Biochemist: The target is a bacterial tRNA/rRNA methyltransferase SpoU type domain-containing protein: MRKLTFEEIKKLKPSIEEVKRKKRNPVYAMLDNVRSLYNVGSVFRTSDAVLLNKLFLCGITGTPPRKEISKTALGAEDIVPWEQNDSSTSVIKKLKKAGVQIAAVELTDKSVQYDKAKYHFPVCFVFGHEVDGISDEVVNMADICVSVPMLGRANSLNVASCFAVIMYDALRKILK

The starting nanobody, numbered sequentially, is: EVQLVESGGGLVQAGGSLRLSCVASGITISDDWMAWYRQPPGNERDWVATIFNDHISYADSVKGRFTVSRDNAKNTLYLQMNSLEPEDTATYYCWDNDSEIWGQGTLVTVSS

Folding the sequences together gives this model.
Amino acid sequence: MRKLTFEEIKKLKPSIEEVKRKKRNPVYAMLDNVRSLYNVGSVFRTSDAVLLNKLFLCGITGTPPRKEISKTALGAEDIVPWEQNDSSTSVIKKLKKAGVQIAAVELTDKSVQYDKAKYHFPVCFVFGHEVDGISDEVVNMADICVSVPMLGRANSLNVASCFAVIMYDALRKILK
Amino acid sequence: EVQLVESGGGLVQAGGSLRLSCVASGITISDDWMAWYRQPPGNERDWVATIFNDHISYADSVKGRFTVSRDNAKNTLYLQMNSLEPEDTATYYCWDNDSEIWGQGTLVTVSS
């Protein structure tokens, strides 16, 4: 077996114009009060990788253009559809009325382990503040809560790492 | 040009059935993310059902009574509506995600 070279990999990739014309998956994501611009940028990069339909940047969550976002997004912020809204609850109400399932990524007394969850598509995954998580108000609006098992001492994954786990699980479920 | 044309609406008594059709032209709808919406008289447009690949989801109010299907050879999306109730009275619209195009709608009236 042989590793592909950078140039070989580059030849396999669509142009920016080609990727903008691709059909996107019936998956949305919301970052609600995410503090770190570096986490926001990393989320953009994963969103590009899974062809996320749209990224909602809510509350205090920073938006492009920002140097810190660009550093981790590596151009994905120019490809992935996104919008800003001060009110996450307003966006959630609108999505629910349009038939979008709301999946809160949070540990609750009713959370389902992420890999066992069954989603209805389209779905929007909500991720919260790095310290405080998702507010009680937003959790109560969710149709399902899902969690990632934490078997060690840490209480949670970094939000960008958690995002990647959740997105690729969702992608696998779409592809089956 | 992309067009979606709904048909199959009409007047039906409660408990009856109708099958709506949405014929697409200018696009191929196989595997597309498409949806049915309805607008009751004097109200906002409500989501009814979504289809994407093999994944189908329904609004709670229609689950078990309505069925979405797709005939790729005819480039047509269907909505089979059974056990119709007066509350199902609405103009029904077909929607395609990629083109963001709506059809013109077809009126369904369910009499008691």

Structural biologist: All structures and binding effects here are computed estimates that await experimental confirmation.

Biochemist: Do S30L and T50V make the nanobody bind better?

Structural biologist: No, predicted binding is far worse. In the parent sequence, binder S30 grazes target K23 and T50 rests against target P122. Valine keeps threonine's shape but lacks its hydroxyl, which may matter, though the variant has no reliable pose to show it.

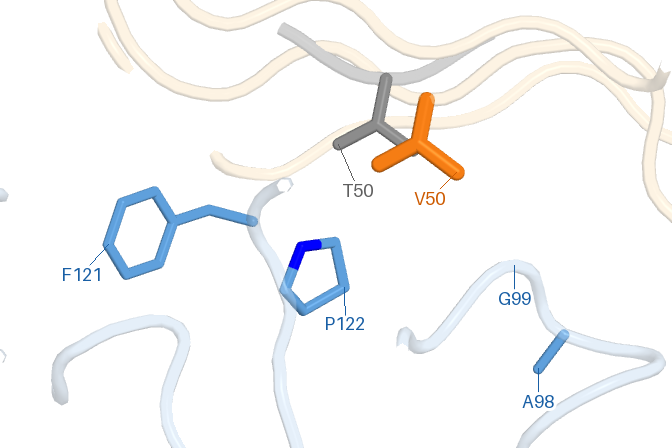
T50V is shown near target F121 and P122, with the old side chain gray, the new one orange and target residues blue. Dashes in these pictures mark polar contacts in a single prediction; the discussion ignores those that don't recur across predictions.

Biochemist: What do F52V and N97L do to affinity?

Structural biologist: They sharply reduce predicted affinity, leaving no credible pose. Binder F52 normally covers target P26 and I174, while N97 brushes target N53. Valine may be too short to span that nonpolar patch.

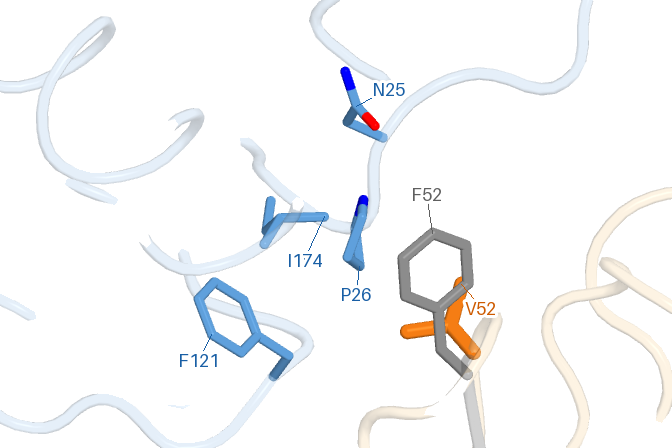
F52V is shown near target P26 and I174.

Biochemist: Do W33R and N97Y raise, lower or preserve binding?

Structural biologist: They lower predicted binding greatly, and the placement becomes uncertain. Binder W33 lies against target P26, Y28, N53 and P122. Charged, flexible arginine probably replaces that broad ring poorly, though N97Y could contribute.

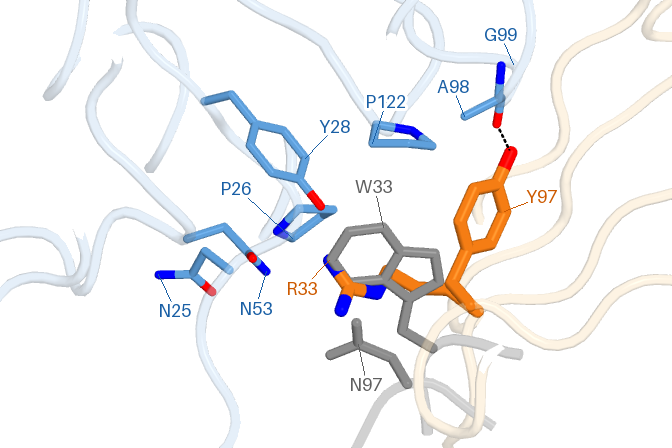
W33R and N97Y are shown near target P26, Y28, N53 and P122.

Biochemist: True or false: T50S, F52L and S57R together weaken binding.

Structural biologist: True, the variant is predicted to bind far less well, with no dependable pose. Two changes shrink side chains covering target P122, P26 and I174. The third replaces a serine hydrogen-bonded to target F121's backbone with bulky arginine.

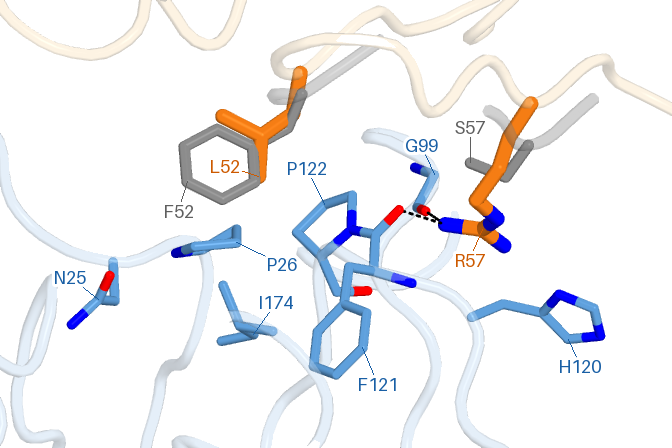
S57R and F52L are shown near target P26, H120, F121 and I174.

Biochemist: Is binding better after D32Y and W33Y, or not?

Structural biologist: It's predicted to be much worse, and the new contacts are unclear. Tyrosine cannot keep binder D32's salt bridge to target K23, and W33Y puts a smaller, hydroxyl-bearing ring at a major packing position.

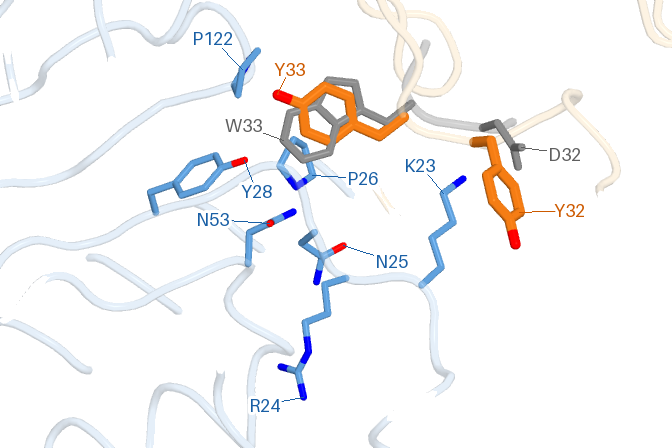
W33Y and D32Y are shown near target K23, P26 and Y28.

Biochemist: Is the variant with F52Y and S57P a poorer binder?

Structural biologist: Yes, far poorer by prediction, without a trustworthy pose. Binder 52 gains a hydroxyl where it ordinarily meets nonpolar residues, and proline may disrupt binder 57's hydrogen bond to target F121.

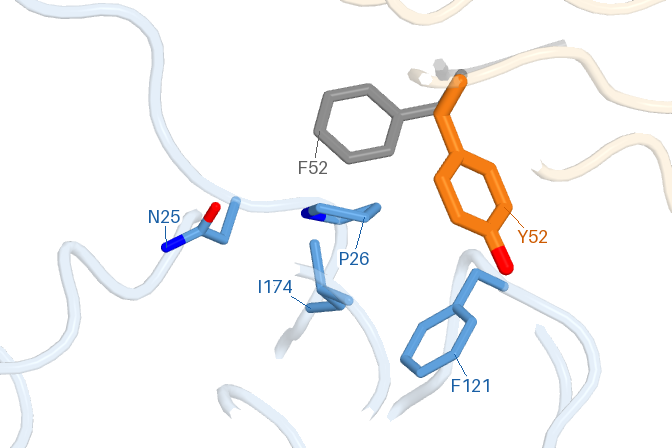
F52Y is shown near target P26, F121 and I174.

Biochemist: Do D54K and D98H improve binding?

Structural biologist: Yes, predicted binding rises greatly, and both enter the parent sequence. Binder 54, previously without a steady partner, hydrogen-bonds to target K176's backbone. Binder 98 still lies against target K23 but trades its salt bridge for a hydrogen bond to target R21's backbone. Binder T28 and D32 also add contacts with K23, and N97 hydrogen-bonds to target N53. This wider network plausibly explains the gain, though neither change is isolated.

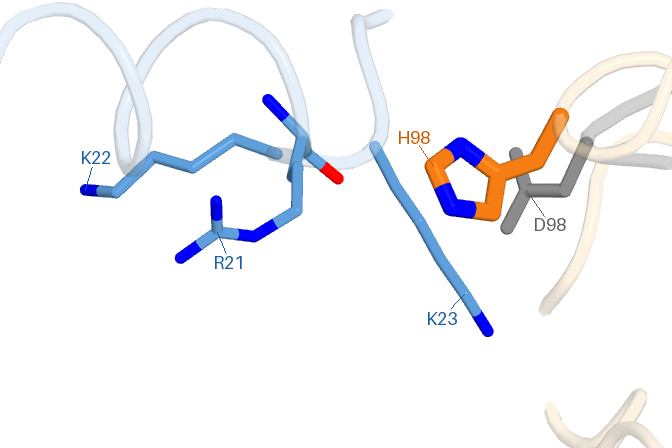
D98H is shown near target R21, K22 and K23.

Biochemist: How do D32I and F52L affect affinity?

Structural biologist: Computed affinity drops steeply, and no convincing pose emerges. Isoleucine cannot form a salt bridge with target K23, and leucine may cover target P26 and I174 less well than a ring.

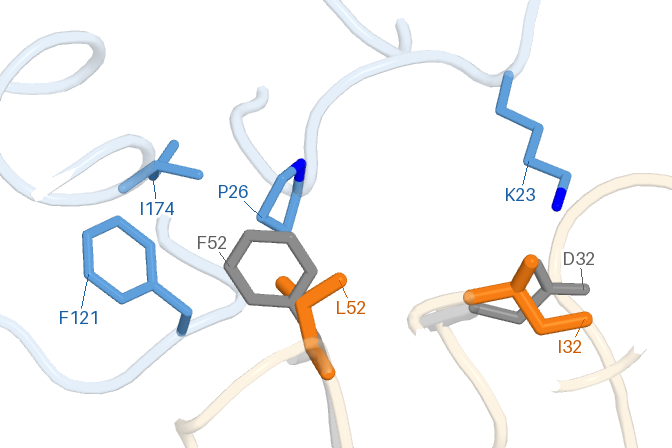
F52L and D32I are shown near target K23, P26 and I174.

Biochemist: Do T50F and K54T strengthen, weaken or preserve binding?

Structural biologist: They weaken predicted binding severely. Binder F50 still meets target P122, but T54 loses the bond to target K176. Target K97's salt bridge moves from binder E44 to D46, perhaps because the larger ring shifts the fit.

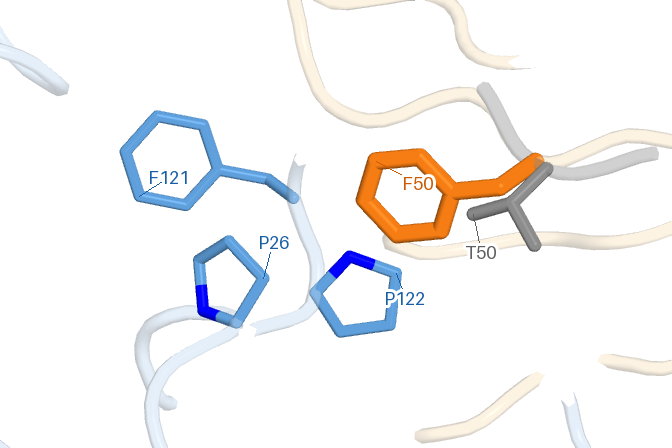
T50F is shown near target P26, F121 and P122.

Biochemist: True or false: with T50Q, N97D and H98A, the nanobody binds less well.

Structural biologist: True, far less well in the prediction, which cannot place it reliably. Glutamine lengthens the side chain facing target P122, aspartate puts a charge on target N53's partner, and alanine removes the ring lying against target K23. Any could hurt.

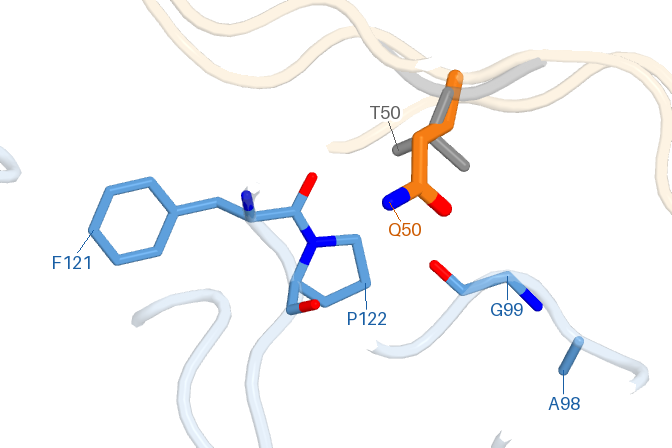
T50Q is overlaid on the earlier design's pose near target F121 and P122.

Biochemist: Is binding better after F52W, H55I and S57R?

Structural biologist: No, it's predicted to be worse. Binder W52 retains contact with target P26 and I174, but I55 leaves target F121. Binder R57 meets target H120 and bonds to the backbone of target G99 instead of F121. Binder T50's packing and the hydrogen bonds from K54 and H98 also disappear, probably outweighing the gains.

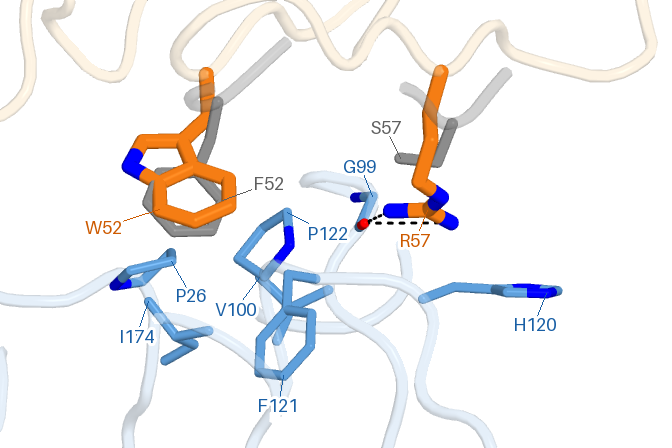
F52W and S57R are shown near target P26, G99, H120 and I174.

Biochemist: Do N97Y and H98Q make a poorer binder?

Structural biologist: Yes, a much poorer one by prediction. The hydrogen bonds to target N53 and R21 vanish, and the new side chains only skim target A98 and K23. New links from binder Y37 to target A98 and binder D46 to target K97 apparently cannot compensate.

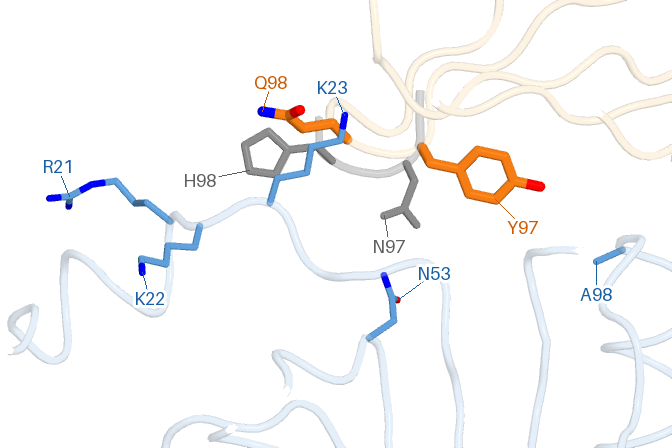
H98Q and N97Y are shown near target R21, K23, N53 and A98.

Biochemist: Do W33F and N53L make the nanobody bind better?

Structural biologist: Yes, predicted binding goes up, and both join the parent sequence. Binder F33 keeps target P26, Y28 and P122 but gives up target N53. Binder 53 only grazes target I174, before and after. These contacts don't explain the gain.

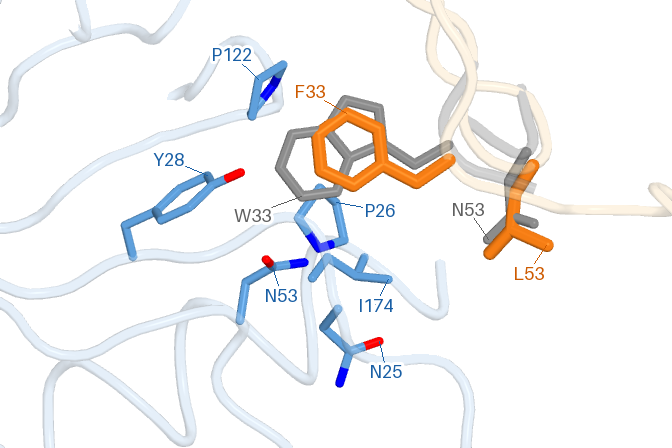
W33F and N53L are shown near target P26, Y28, P122 and I174.

Biochemist: What do S30R, F33Y and N97S do to affinity?

Structural biologist: They reduce modelled affinity. Binder 30 stays marginal to target K23, and Y33 keeps its packing while adding a hydrogen bond to target Y28. Binder S97 loses the bond to target N53, possibly because serine is too short.

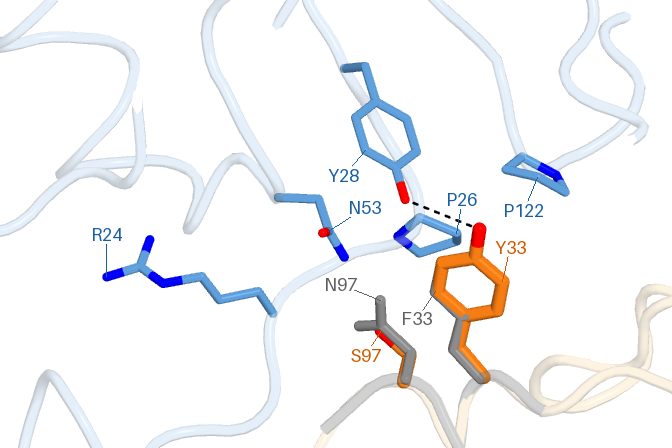
F33Y and N97S are shown near target P26, Y28 and N53.

Biochemist: Do T28D and I56T raise, lower or preserve binding?

Structural biologist: They roughly preserve predicted binding, and neither is kept. Binder 28 bonds to target K23 through its own backbone, which either residue can supply, and binder 56 has no lasting contact in either form.

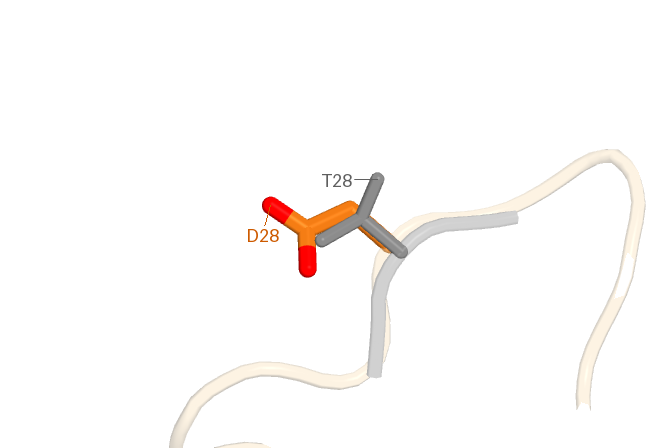
T28D is shown with no target residue close enough to draw.

Biochemist: True or false: T28D, D32S and E100D together weaken binding.

Structural biologist: False, predicted binding improves, and all three enter the parent sequence. Binder S32 now hydrogen-bonds to target K23, while binder D31 takes over the packing and salt bridge. Binder D28 keeps its backbone bond, and position 100 still has no steady partner. Sharing the lysine between neighbours may be what helps, but D32S is not isolated.

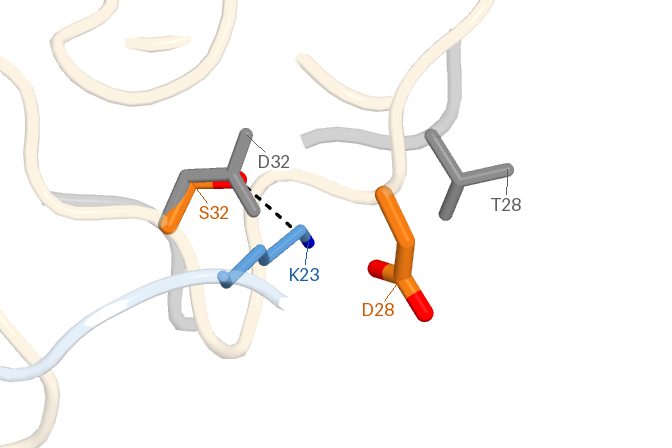
D32S and T28D are shown near target K23.

Biochemist: Is binding better after D28E and K54P, or not?

Structural biologist: It's predicted to be far worse. Binder E28 keeps the backbone bond to target K23, but P54 only brushes target I174 and K176. Proline cannot donate a hydrogen bond and restricts the loop, so losing the K176 bond is a likely cause, despite a new bond from binder N97 to target Y28.

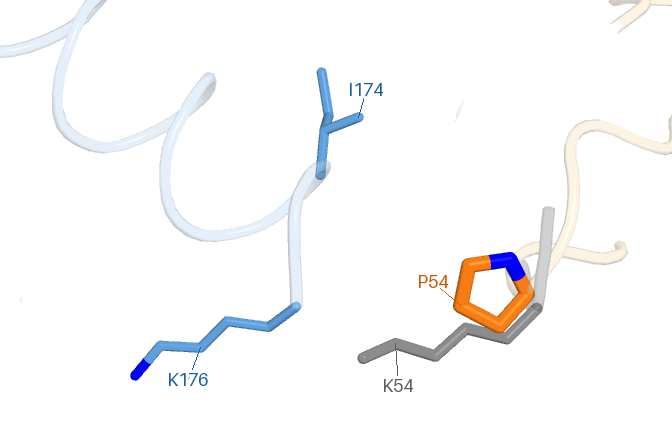
K54P is shown near target I174 and K176.

Biochemist: Which design is best overall?

Structural biologist: The one carrying T28D, D32S, W33F, N53L, D54K, D98H and E100D, predicted to bind far better than the start: EVQLVESGGGLVQAGGSLRLSCVASGIDISDSFMAWYRQPPGNERDWVATIFLKHISYADSVKGRFTVSRDNAKNTLYLQMNSLEPEDTATYYCWDNHSDIWGQGTLVTVSS

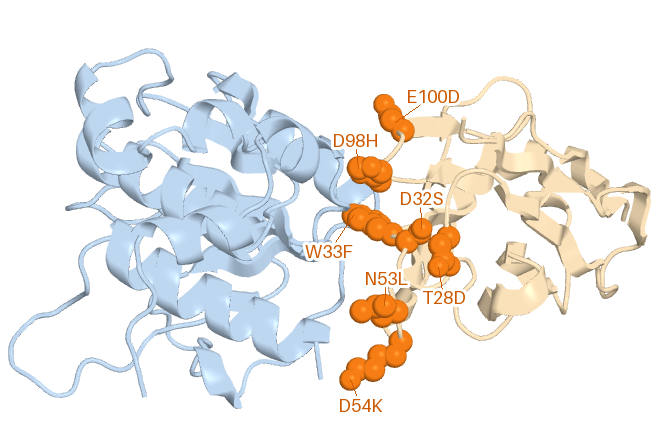
The final complex shows the target in pale blue and the binder in pale orange, with changed side chains as orange spheres.

Biochemist: What does this target want from a binder?

Structural biologist: The predictions favor phenylalanines at binder 33 and 52 over target P26, Y28, P122 and I174, with compact T50 alongside. Binder H55 and S57 hold target F121, while framework W47 covers target A98 and G99, and E44 pairs with target K97.

Around that core, they favor hydrogen-bonding side chains: binder K54, N97 and H98 reach target K176, N53 and R21, respectively. Target K23 is best served by acidic D31, small polar S32, H98's ring and the backbone of binder 28.

They disfavor variants that replace binder T50, F52, S57 or N97, or give up K54 or H98, though each warning rests on changes made in combination.